Engineer: The target is small ribosomal subunit protein bS6 from Candidatus Schekmanbacteria, and the binder is a 69-residue minibinder.

Target sequence: MKPYEILYIVRPDIDENTIEEKILTKVNQVVEKHNGEILKTEKWGLRKLAYNIKKHEDGYYILYQIKGNPALVTELERNFKINESILRFMTISLKEKDLKKNIAVVELPKEDEI

Starting binder: SQEEEERAARRALLSSMMSVFARHRRKFLEMEQRIEENGGSEEEVERLEETRLLLEDMMVPILDLAAQQ

A model of the two together, with the target as the first chain:
Amino acid sequence: MKPYEILYIVRPDIDENTIEEKILTKVNQVVEKHNGEILKTEKWGLRKLAYNIKKHEDGYYILYQIKGNPALVTELERNFKINESILRFMTISLKEKDLKKNIAVVELPKEDEI
Amino acid sequence: SQEEEERAARRALLSSMMSVFARHRRKFLEMEQRIEENGGSEEEVERLEETRLLLEDMMVPILDLAAQQ
Repeated sequence: MKPYEILYIVRPDIDENTIEEKILTKVNQVVEKHNGEILKTEKWGLRKLAYNIKKHEDGYYILYQIKGNPALVTELERNFKINESILRFMTISLKEKDLKKNIAVVELPKEDEI
Repeated sequence: SQEEEERAARRALLSSMMSVFARHRRKFLEMEQRIEENGGSEEEVERLEETRLLLEDMMVPILDLAAQQ
């Protein structure tokens, strides 16, 4: 079991409570199927996008940290790809230092660093 | 007080967003370098572009939230 981090953006025109319930339910189902664990869930809320995605100017950001195997991640990503409510997502593998509880002190990224 | 708790929550959120941004950016640069050195499949190149777009989208709320602090 390895730690992963998943960030995804949900359509803004769907009720927030409905989105949260549906997304959390699906994630829980896939994680349980693969005997994984949800370590952390953060709801960043409705935020503006840098670029319109499918004519939407905003998106609802949700972050998960999970423990699982690659098959769990593959299935989650497959479910996200076919879900029309999800505008964008990304999964990365984490290192143990990324799971520290310490306060992160990070300089703001400059516009030319992307 | 509620106001103090709300300000602390916003600072914690900003810190989390910046940490997440830093981790995903680090991964993006690793993917970019690997593709430049070894060539990439169509899937790898597409993943790199999707990651770039996500990073750019994340920067907007990070900067917006930072301006509120």

What is the site like?

Analyst: It is mostly a face of strands, where the target's hydrophobic Leu7, Ile9, Trp44, Leu63 and Met90 lie among charged residues such as Glu5, Glu42 and Arg88, beside a loop carrying Ala50 and Tyr51. Two binder helices cover it. All structures and binding effects here are computed, not measured.

Engineer: Binder Leu53, in helix 2, rests against the target's Tyr51 and Arg88. Does L53K compromise binding relative to the start?

Analyst: Yes, predicted binding drops sharply, and no reliable pose emerges. A positive charge beside the target's Arg88 may be unwelcome in this setting.

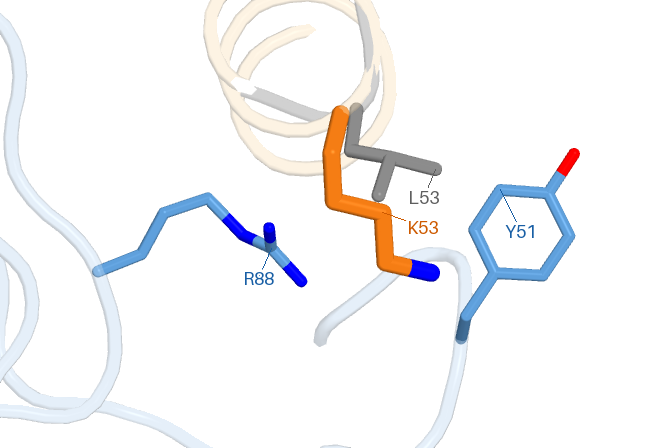
L53K overlaid on the earlier pose by target Tyr51 and Arg88, with the old side chain gray, the new one orange and target residues blue. Dashes in these pictures mark polar contacts in a single prediction; the description keeps to bonds found in a majority of the models.

Engineer: In helix 2, Leu53 and Glu56 touch target Tyr51, while Leu54 nestles among target Leu7, Ile9, Arg88 and Met90. Does L53A+L54Y+E56L gain or lose affinity?

Analyst: It loses much of its predicted affinity and cannot be placed with confidence. Tyrosine may crowd the hydrophobic patch, but the three effects are inseparable.

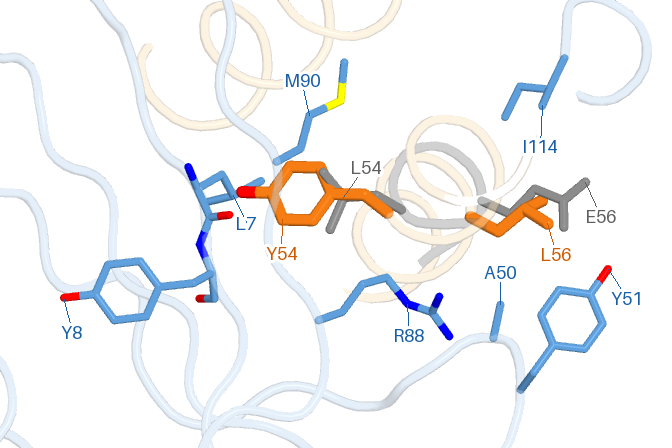
E56L and L54Y overlaid on the earlier pose, near target Leu7, Tyr51, Arg88 and Met90.

Engineer: Binder Glu30 in helix 1 and Leu55 in helix 2 have no lasting target contact. What happens with E30Y+L55M?

Analyst: Modelled binding gets far weaker, and the pose is uncertain. The contacts don't explain why.

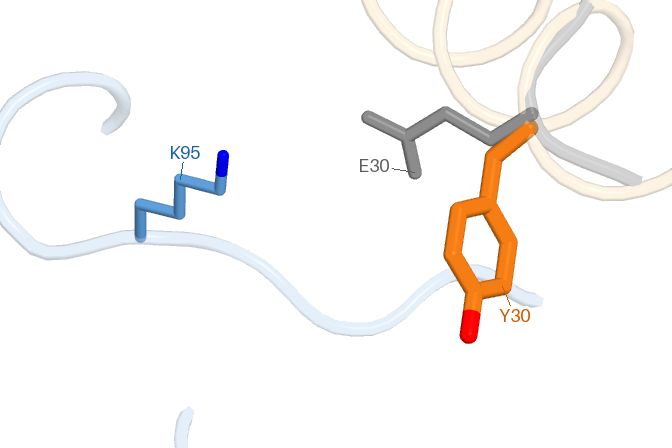
E30Y overlaid on the earlier pose, near target Lys95.

Engineer: Met59 in helix 2 also lacks a regular partner on the target. Does M59A compromise binding?

Analyst: Yes, severely in the prediction, leaving no dependable pose. No lost contact accounts for it, though methionine might support the binder's own fold.

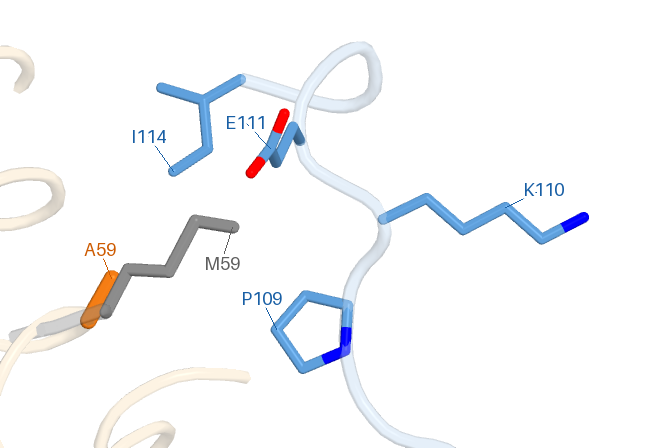
M59A overlaid on the earlier pose, near target Pro109 and Ile114.

Engineer: Binder Gln33 has no stable contact, but binder Asp57 pairs with target Arg88 and hydrogen-bonds to the target backbone at Ala50 and Tyr51. Does Q33A+D57N gain or lose affinity?

Analyst: It is predicted to lose heavily, with no clear placement. Asparagine keeps aspartate's polar bulk without its charge, which may fit poorly, though neither mutation is isolated.

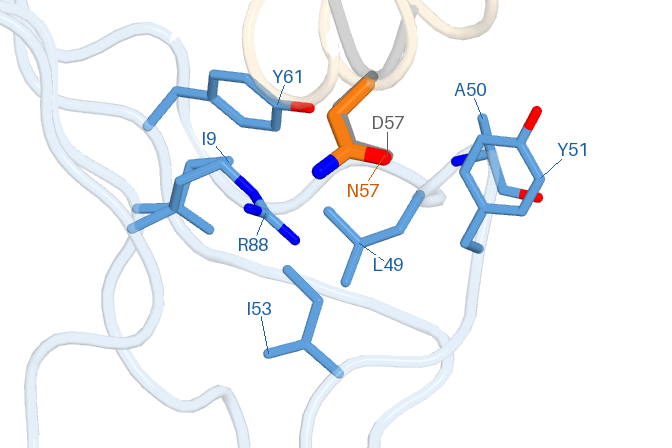
D57N overlaid on the earlier pose, near target Ala50, Tyr51 and Arg88.

Engineer: Arg23 and His24 in helix 1 both bond to target Glu5, and binder Asp57 holds the target loop. What happens with R23Q+H24K+D57E?

Analyst: Computed binding gets much weaker, and the pose is unresolved. Disturbing polar contacts on both helices together may be too much.

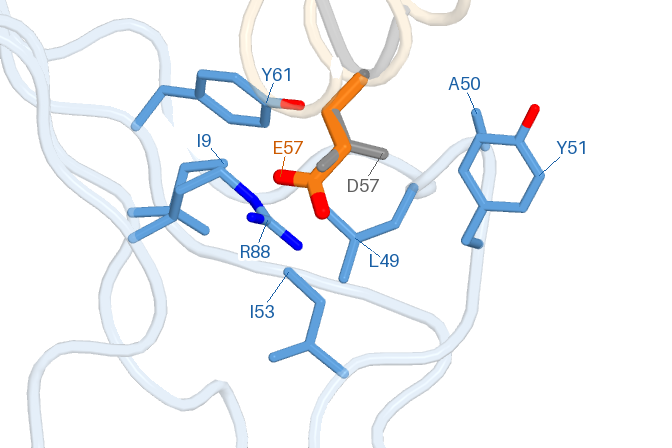
D57E overlaid on the earlier pose, near target Tyr51, Tyr61 and Arg88.

Engineer: In helix 1, Val20 sits against target Glu5, Trp44 and Leu63, and Lys27 against target Ile92. Does V20T+K27E compromise binding?

Analyst: Yes, the expected loss is large, with no trustworthy pose. A hydroxyl in a largely hydrophobic contact could be costly, as could the charge reversal.

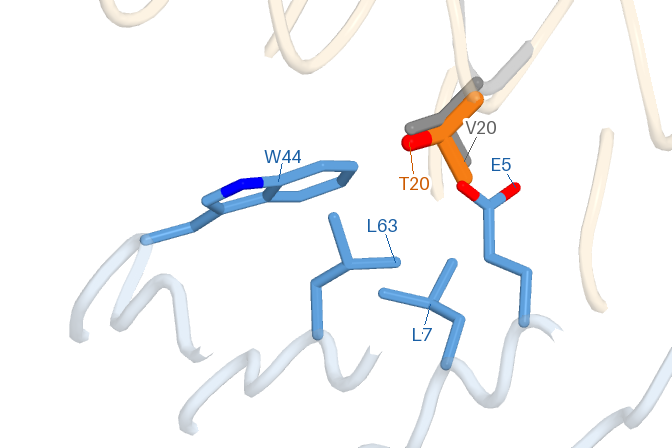
V20T overlaid on the earlier pose, near target Glu5, Trp44 and Leu63.

Engineer: Arg47 in helix 2 bonds to the target's Glu77 and Thr91 backbone, and binder Leu53 touches target Tyr51 and Arg88. Does R47A+L53D gain or lose affinity?

Analyst: Neither; predicted affinity is about the same, so the start remains the best design so far. Binder Ala47 loses those bonds, while Asp53 forms a salt bridge with target Arg88. The two effects may cancel.

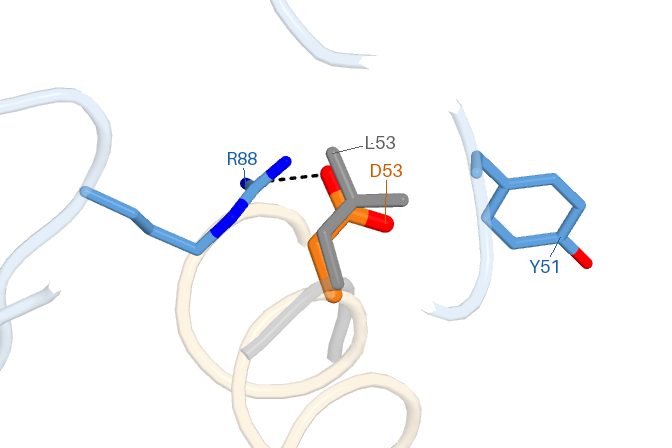
L53D beside target Tyr51 and Arg88.

Engineer: In helix 1, Leu13 leans on target Trp44 and Arg23 pairs with target Glu5. What happens with L13V+R23K?

Analyst: Predicted binding gets far weaker, without a settled pose. Both mutations keep the chemical class but shorten the side chain, so reach may matter.

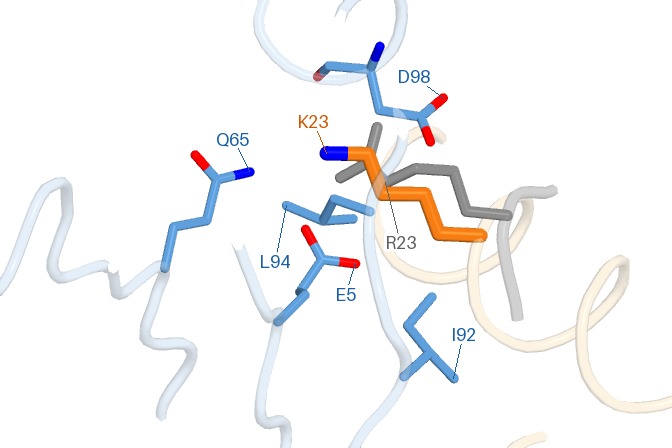
R23K overlaid on the earlier pose, near target Glu5 and Asp98.

Engineer: Binder Arg23 touches target Asp98 as well as Glu5, while binder Met59 has no firm contact. Does R23N+M59I compromise binding?

Analyst: Yes, greatly in the model, and placement is uncertain. Losing the salt bridge could matter, but replacing Met59 with alanine is damaging even alone, so either position could be responsible.

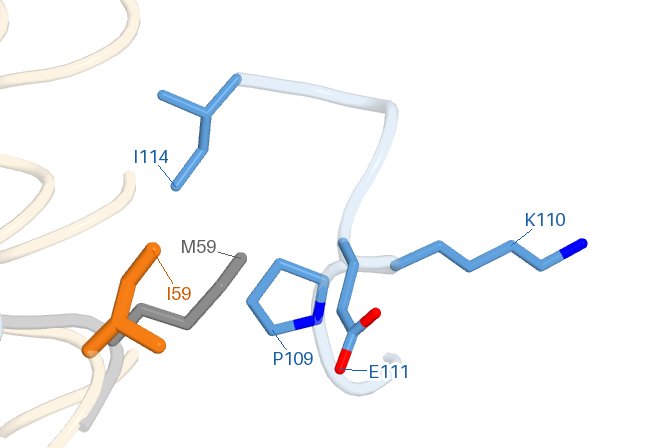
M59I overlaid on the earlier pose, near target Pro109 and Ile114.

Engineer: Ser16 in helix 1 hydrogen-bonds to target Glu42. With the unpartnered binder Met59 changed too, does S16F+M59A gain or lose affinity?

Analyst: It loses a great deal of computed affinity and has no reliable pose. M59A does that by itself, so this says little about phenylalanine.

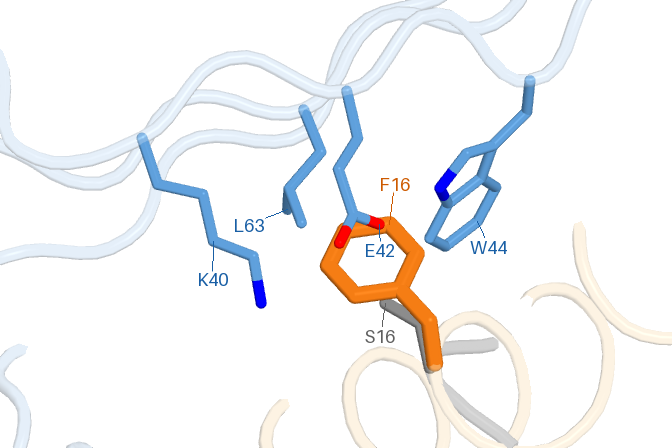
S16F overlaid on the earlier pose, near target Glu42 and Trp44.

Engineer: Binder Arg23 pairs with target Glu5, and Ala66, near the end of helix 2, has no consistent contact. What happens with R23N+A66Y?

Analyst: Predicted binding is roughly unchanged, so the start is kept. The binder sits differently: its Asn23 has no steady partner, and its Tyr66 hydrogen-bonds to target Glu77 and lies against Phe89 and Met90. That aromatic contact may offset the lost salt bridge.

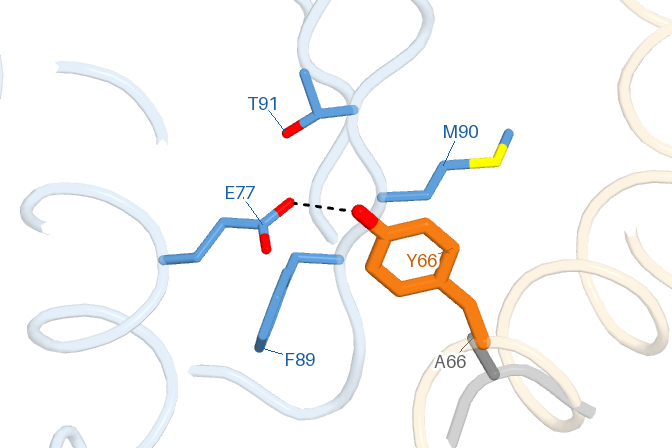
A66Y near target Glu77, Phe89 and Met90, with the old binder overlaid on the new pose.

Engineer: Ser19 in helix 1 has no lasting contact, and binder Leu54 meets target Leu7, Ile9, Arg88 and Met90. Does S19R+L54M compromise binding?

Analyst: No, it is a predicted improvement and becomes the best design so far. Binder Met54 keeps those partners and adds target Phe89, while binder Arg19 only grazes target Lys101 and Ile103. Flexible methionine may fill the patch better, though neither mutation is tested alone. Elsewhere, binder His24 leaves target Met90, and binder Asp57 loses its bond to target Tyr51.

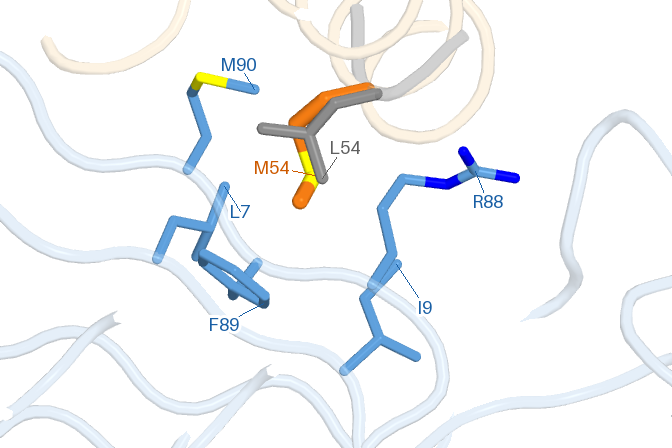
L54M among target Leu7, Ile9, Arg88, Phe89 and Met90.

Engineer: In that design's helix 2, Arg47 pairs with target Glu77, Glu50 brushes target Met90 and Asp57 pairs with target Arg88. What happens with R47S+E50K+D57E?

Analyst: Modelled binding gets much weaker, with no convincing pose. A lost salt bridge, a reversed charge and a longer acid by the loop could each contribute.

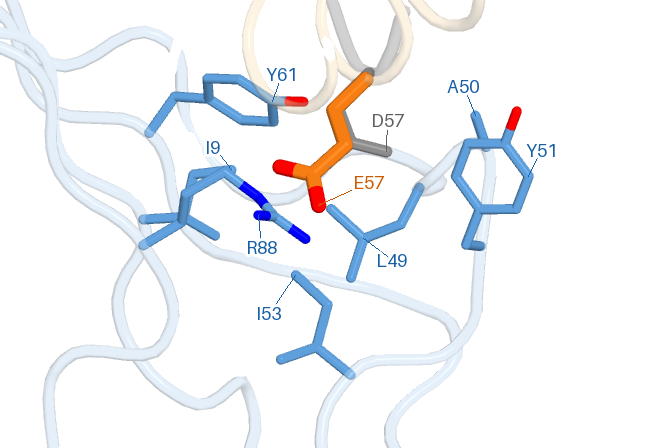
D57E overlaid on the earlier pose, near target Ile9, Ala50 and Arg88.

Engineer: Binder Leu53 still rests on target Tyr51 and Arg88. Does L53K compromise binding in this background?

Analyst: Yes, the predicted loss is again large and the pose uncertain. Repulsion from target Arg88 may still go uncompensated.

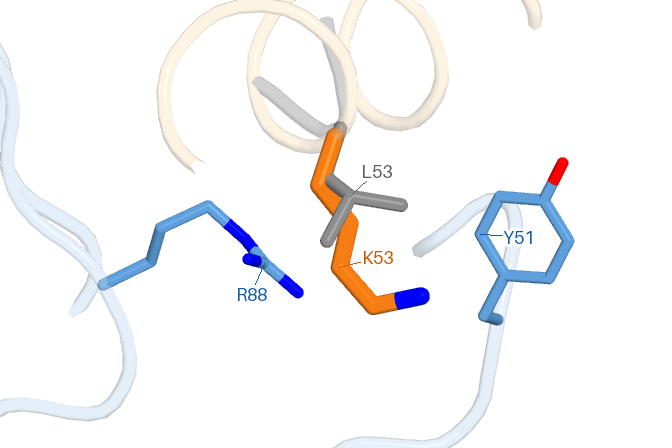
L53K overlaid on the earlier pose, beside target Tyr51 and Arg88.

Engineer: Binder Val20 meets target Glu5, Trp44 and Leu63, binder Glu56 meets target Tyr51 and Ile114, and binder Ala66 now touches target Leu108. Does V20I+E56V+A66L gain or lose affinity?

Analyst: It is expected to lose a lot, and its placement is unreliable. Isoleucine may crowd its site, and valine cannot make glutamate's hydrogen bond to target Tyr51, but no cause is isolated.

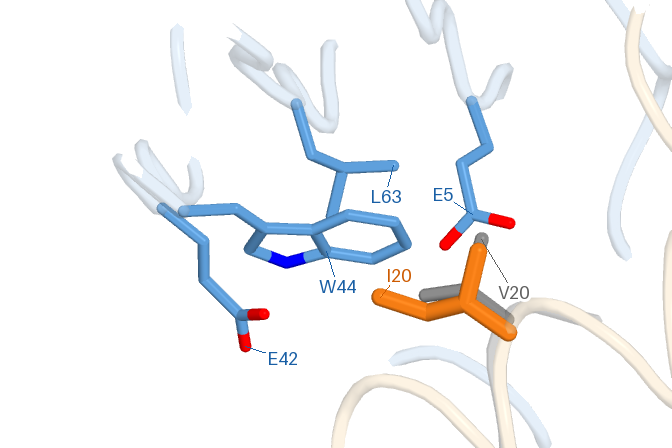
V20I near target Glu5, Glu42, Trp44 and Leu63.

Engineer: Binder Asp57 touches target Ile9, bonds to target Ala50 and Tyr61, and forms the salt bridge with target Arg88. What happens with D57A?

Analyst: Predicted binding improves greatly, and D57A joins S19R+L54M in the best design so far. Ala57 keeps only its backbone hydrogen bond to target Tyr61. Binder Leu13, Leu53 and Met58 gain contacts with target Glu42, Tyr51 and Trp44 respectively, while binder Lys27 loses a bond to target Ser93. Burying aspartate may cost more than its bonds repay, and a small side chain may let the helix settle. That would also fit the losses in rounds with asparagine or glutamate here.

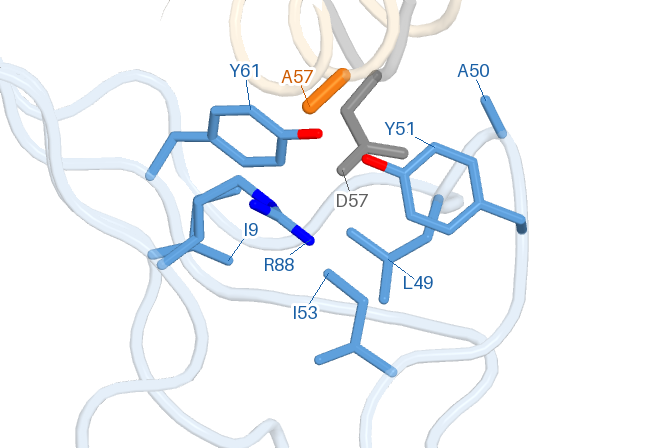
D57A among target Ile9, Ala50, Tyr51, Tyr61 and Arg88.

Engineer: In helix 2, Thr51 now skims target Met90, and Leu53 touches target Arg88 while its backbone bonds to target Tyr51. Does T51L+L53K compromise binding?

Analyst: Yes, computed binding is far weaker, so the pair is not kept. The binder shifts, neither new residue holds a contact, and its Leu13 and Met18 lose packing against the target. Charge repulsion near target Arg88 may contribute.

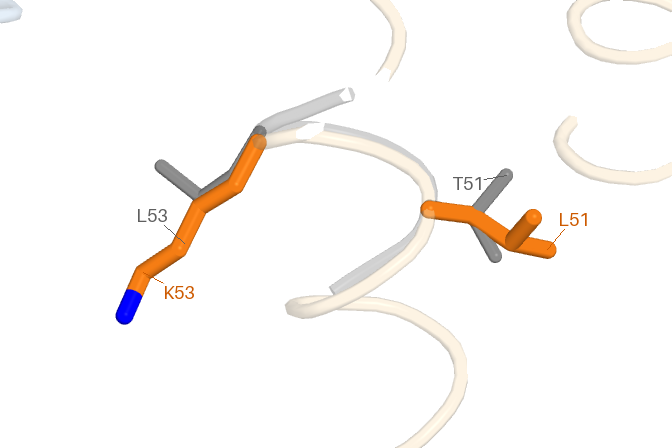
L53K and T51L, with the old binder overlaid on the new pose.

Engineer: Further along helix 2, Val60 lies against target Lys48 and Ala50. Changing it along with binder Thr51 and Leu53, does T51L+L53K+V60P gain or lose affinity against the best design so far?

Analyst: It gains predicted affinity, and all three mutations are kept. Binder Leu51 packs against target Met90, Pro60 retains target Ala50, and Glu56 gains a hydrogen bond to target Tyr51. Binder Lys53 touches target Arg88 despite their like charges. Only V60P separates this from the previous round, so it makes the difference in this combination. Proline may bend the helix enough to seat the other two, although its effect alone is unknown.

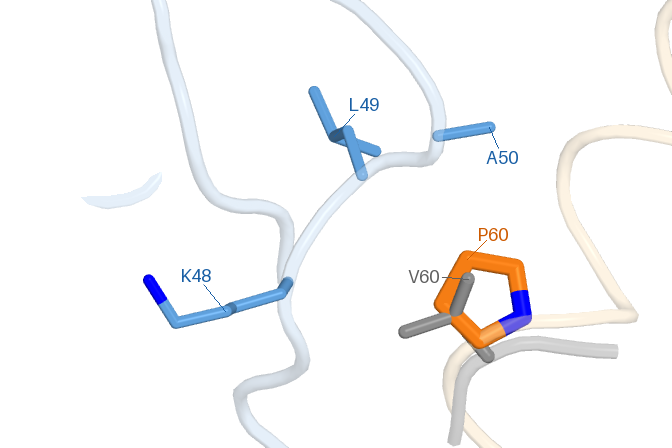
V60P beside target Lys48, Leu49 and Ala50.

Engineer: Which design is best overall?

Analyst: The one carrying S19R+T51L+L53K+L54M+D57A+V60P, which has a confidently modelled interface and is predicted to bind far better than the start.

Final binder: SQEEEERAARRALLSSMMRVFARHRRKFLEMEQRIEENGGSEEEVERLEELRKMLEAMMPPILDLAAQQ

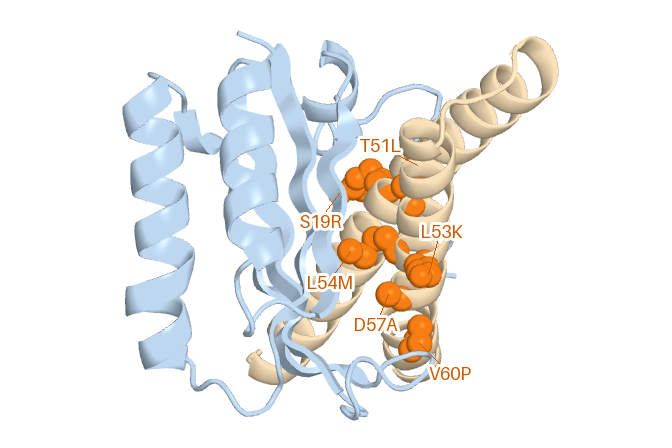
The whole final complex, with the target pale blue, the binder pale orange and side chains that differ from the start as orange spheres.

Engineer: What does this target want from a binder?

Analyst: The predictions favor a hydrophobic center. Binder Met17, Val20 and Met58 cover target Trp44, binder Met54 spans target Leu7, Ile9, Phe89 and Met90, and binder Leu51 adds to the cover on Met90. Around them, binder Ser16, Arg23, Arg26, Arg47, Glu50 and Glu56 make polar bonds with target Glu42, Glu5, Asp98, Glu77, Arg88 and Tyr51 respectively. By the target loop, they favor small alanine at binder position 57, even at the price of a salt bridge, and proline at 60 alongside Leu51 and Lys53.

They argue against lysine at 53 without that proline, and against trimming binder Met59 to alanine despite its lack of steady contacts. Tyrosine at 54, larger polar residues at 57 and replacements for Val20 also look unfavorable, though that evidence comes only from combined mutations.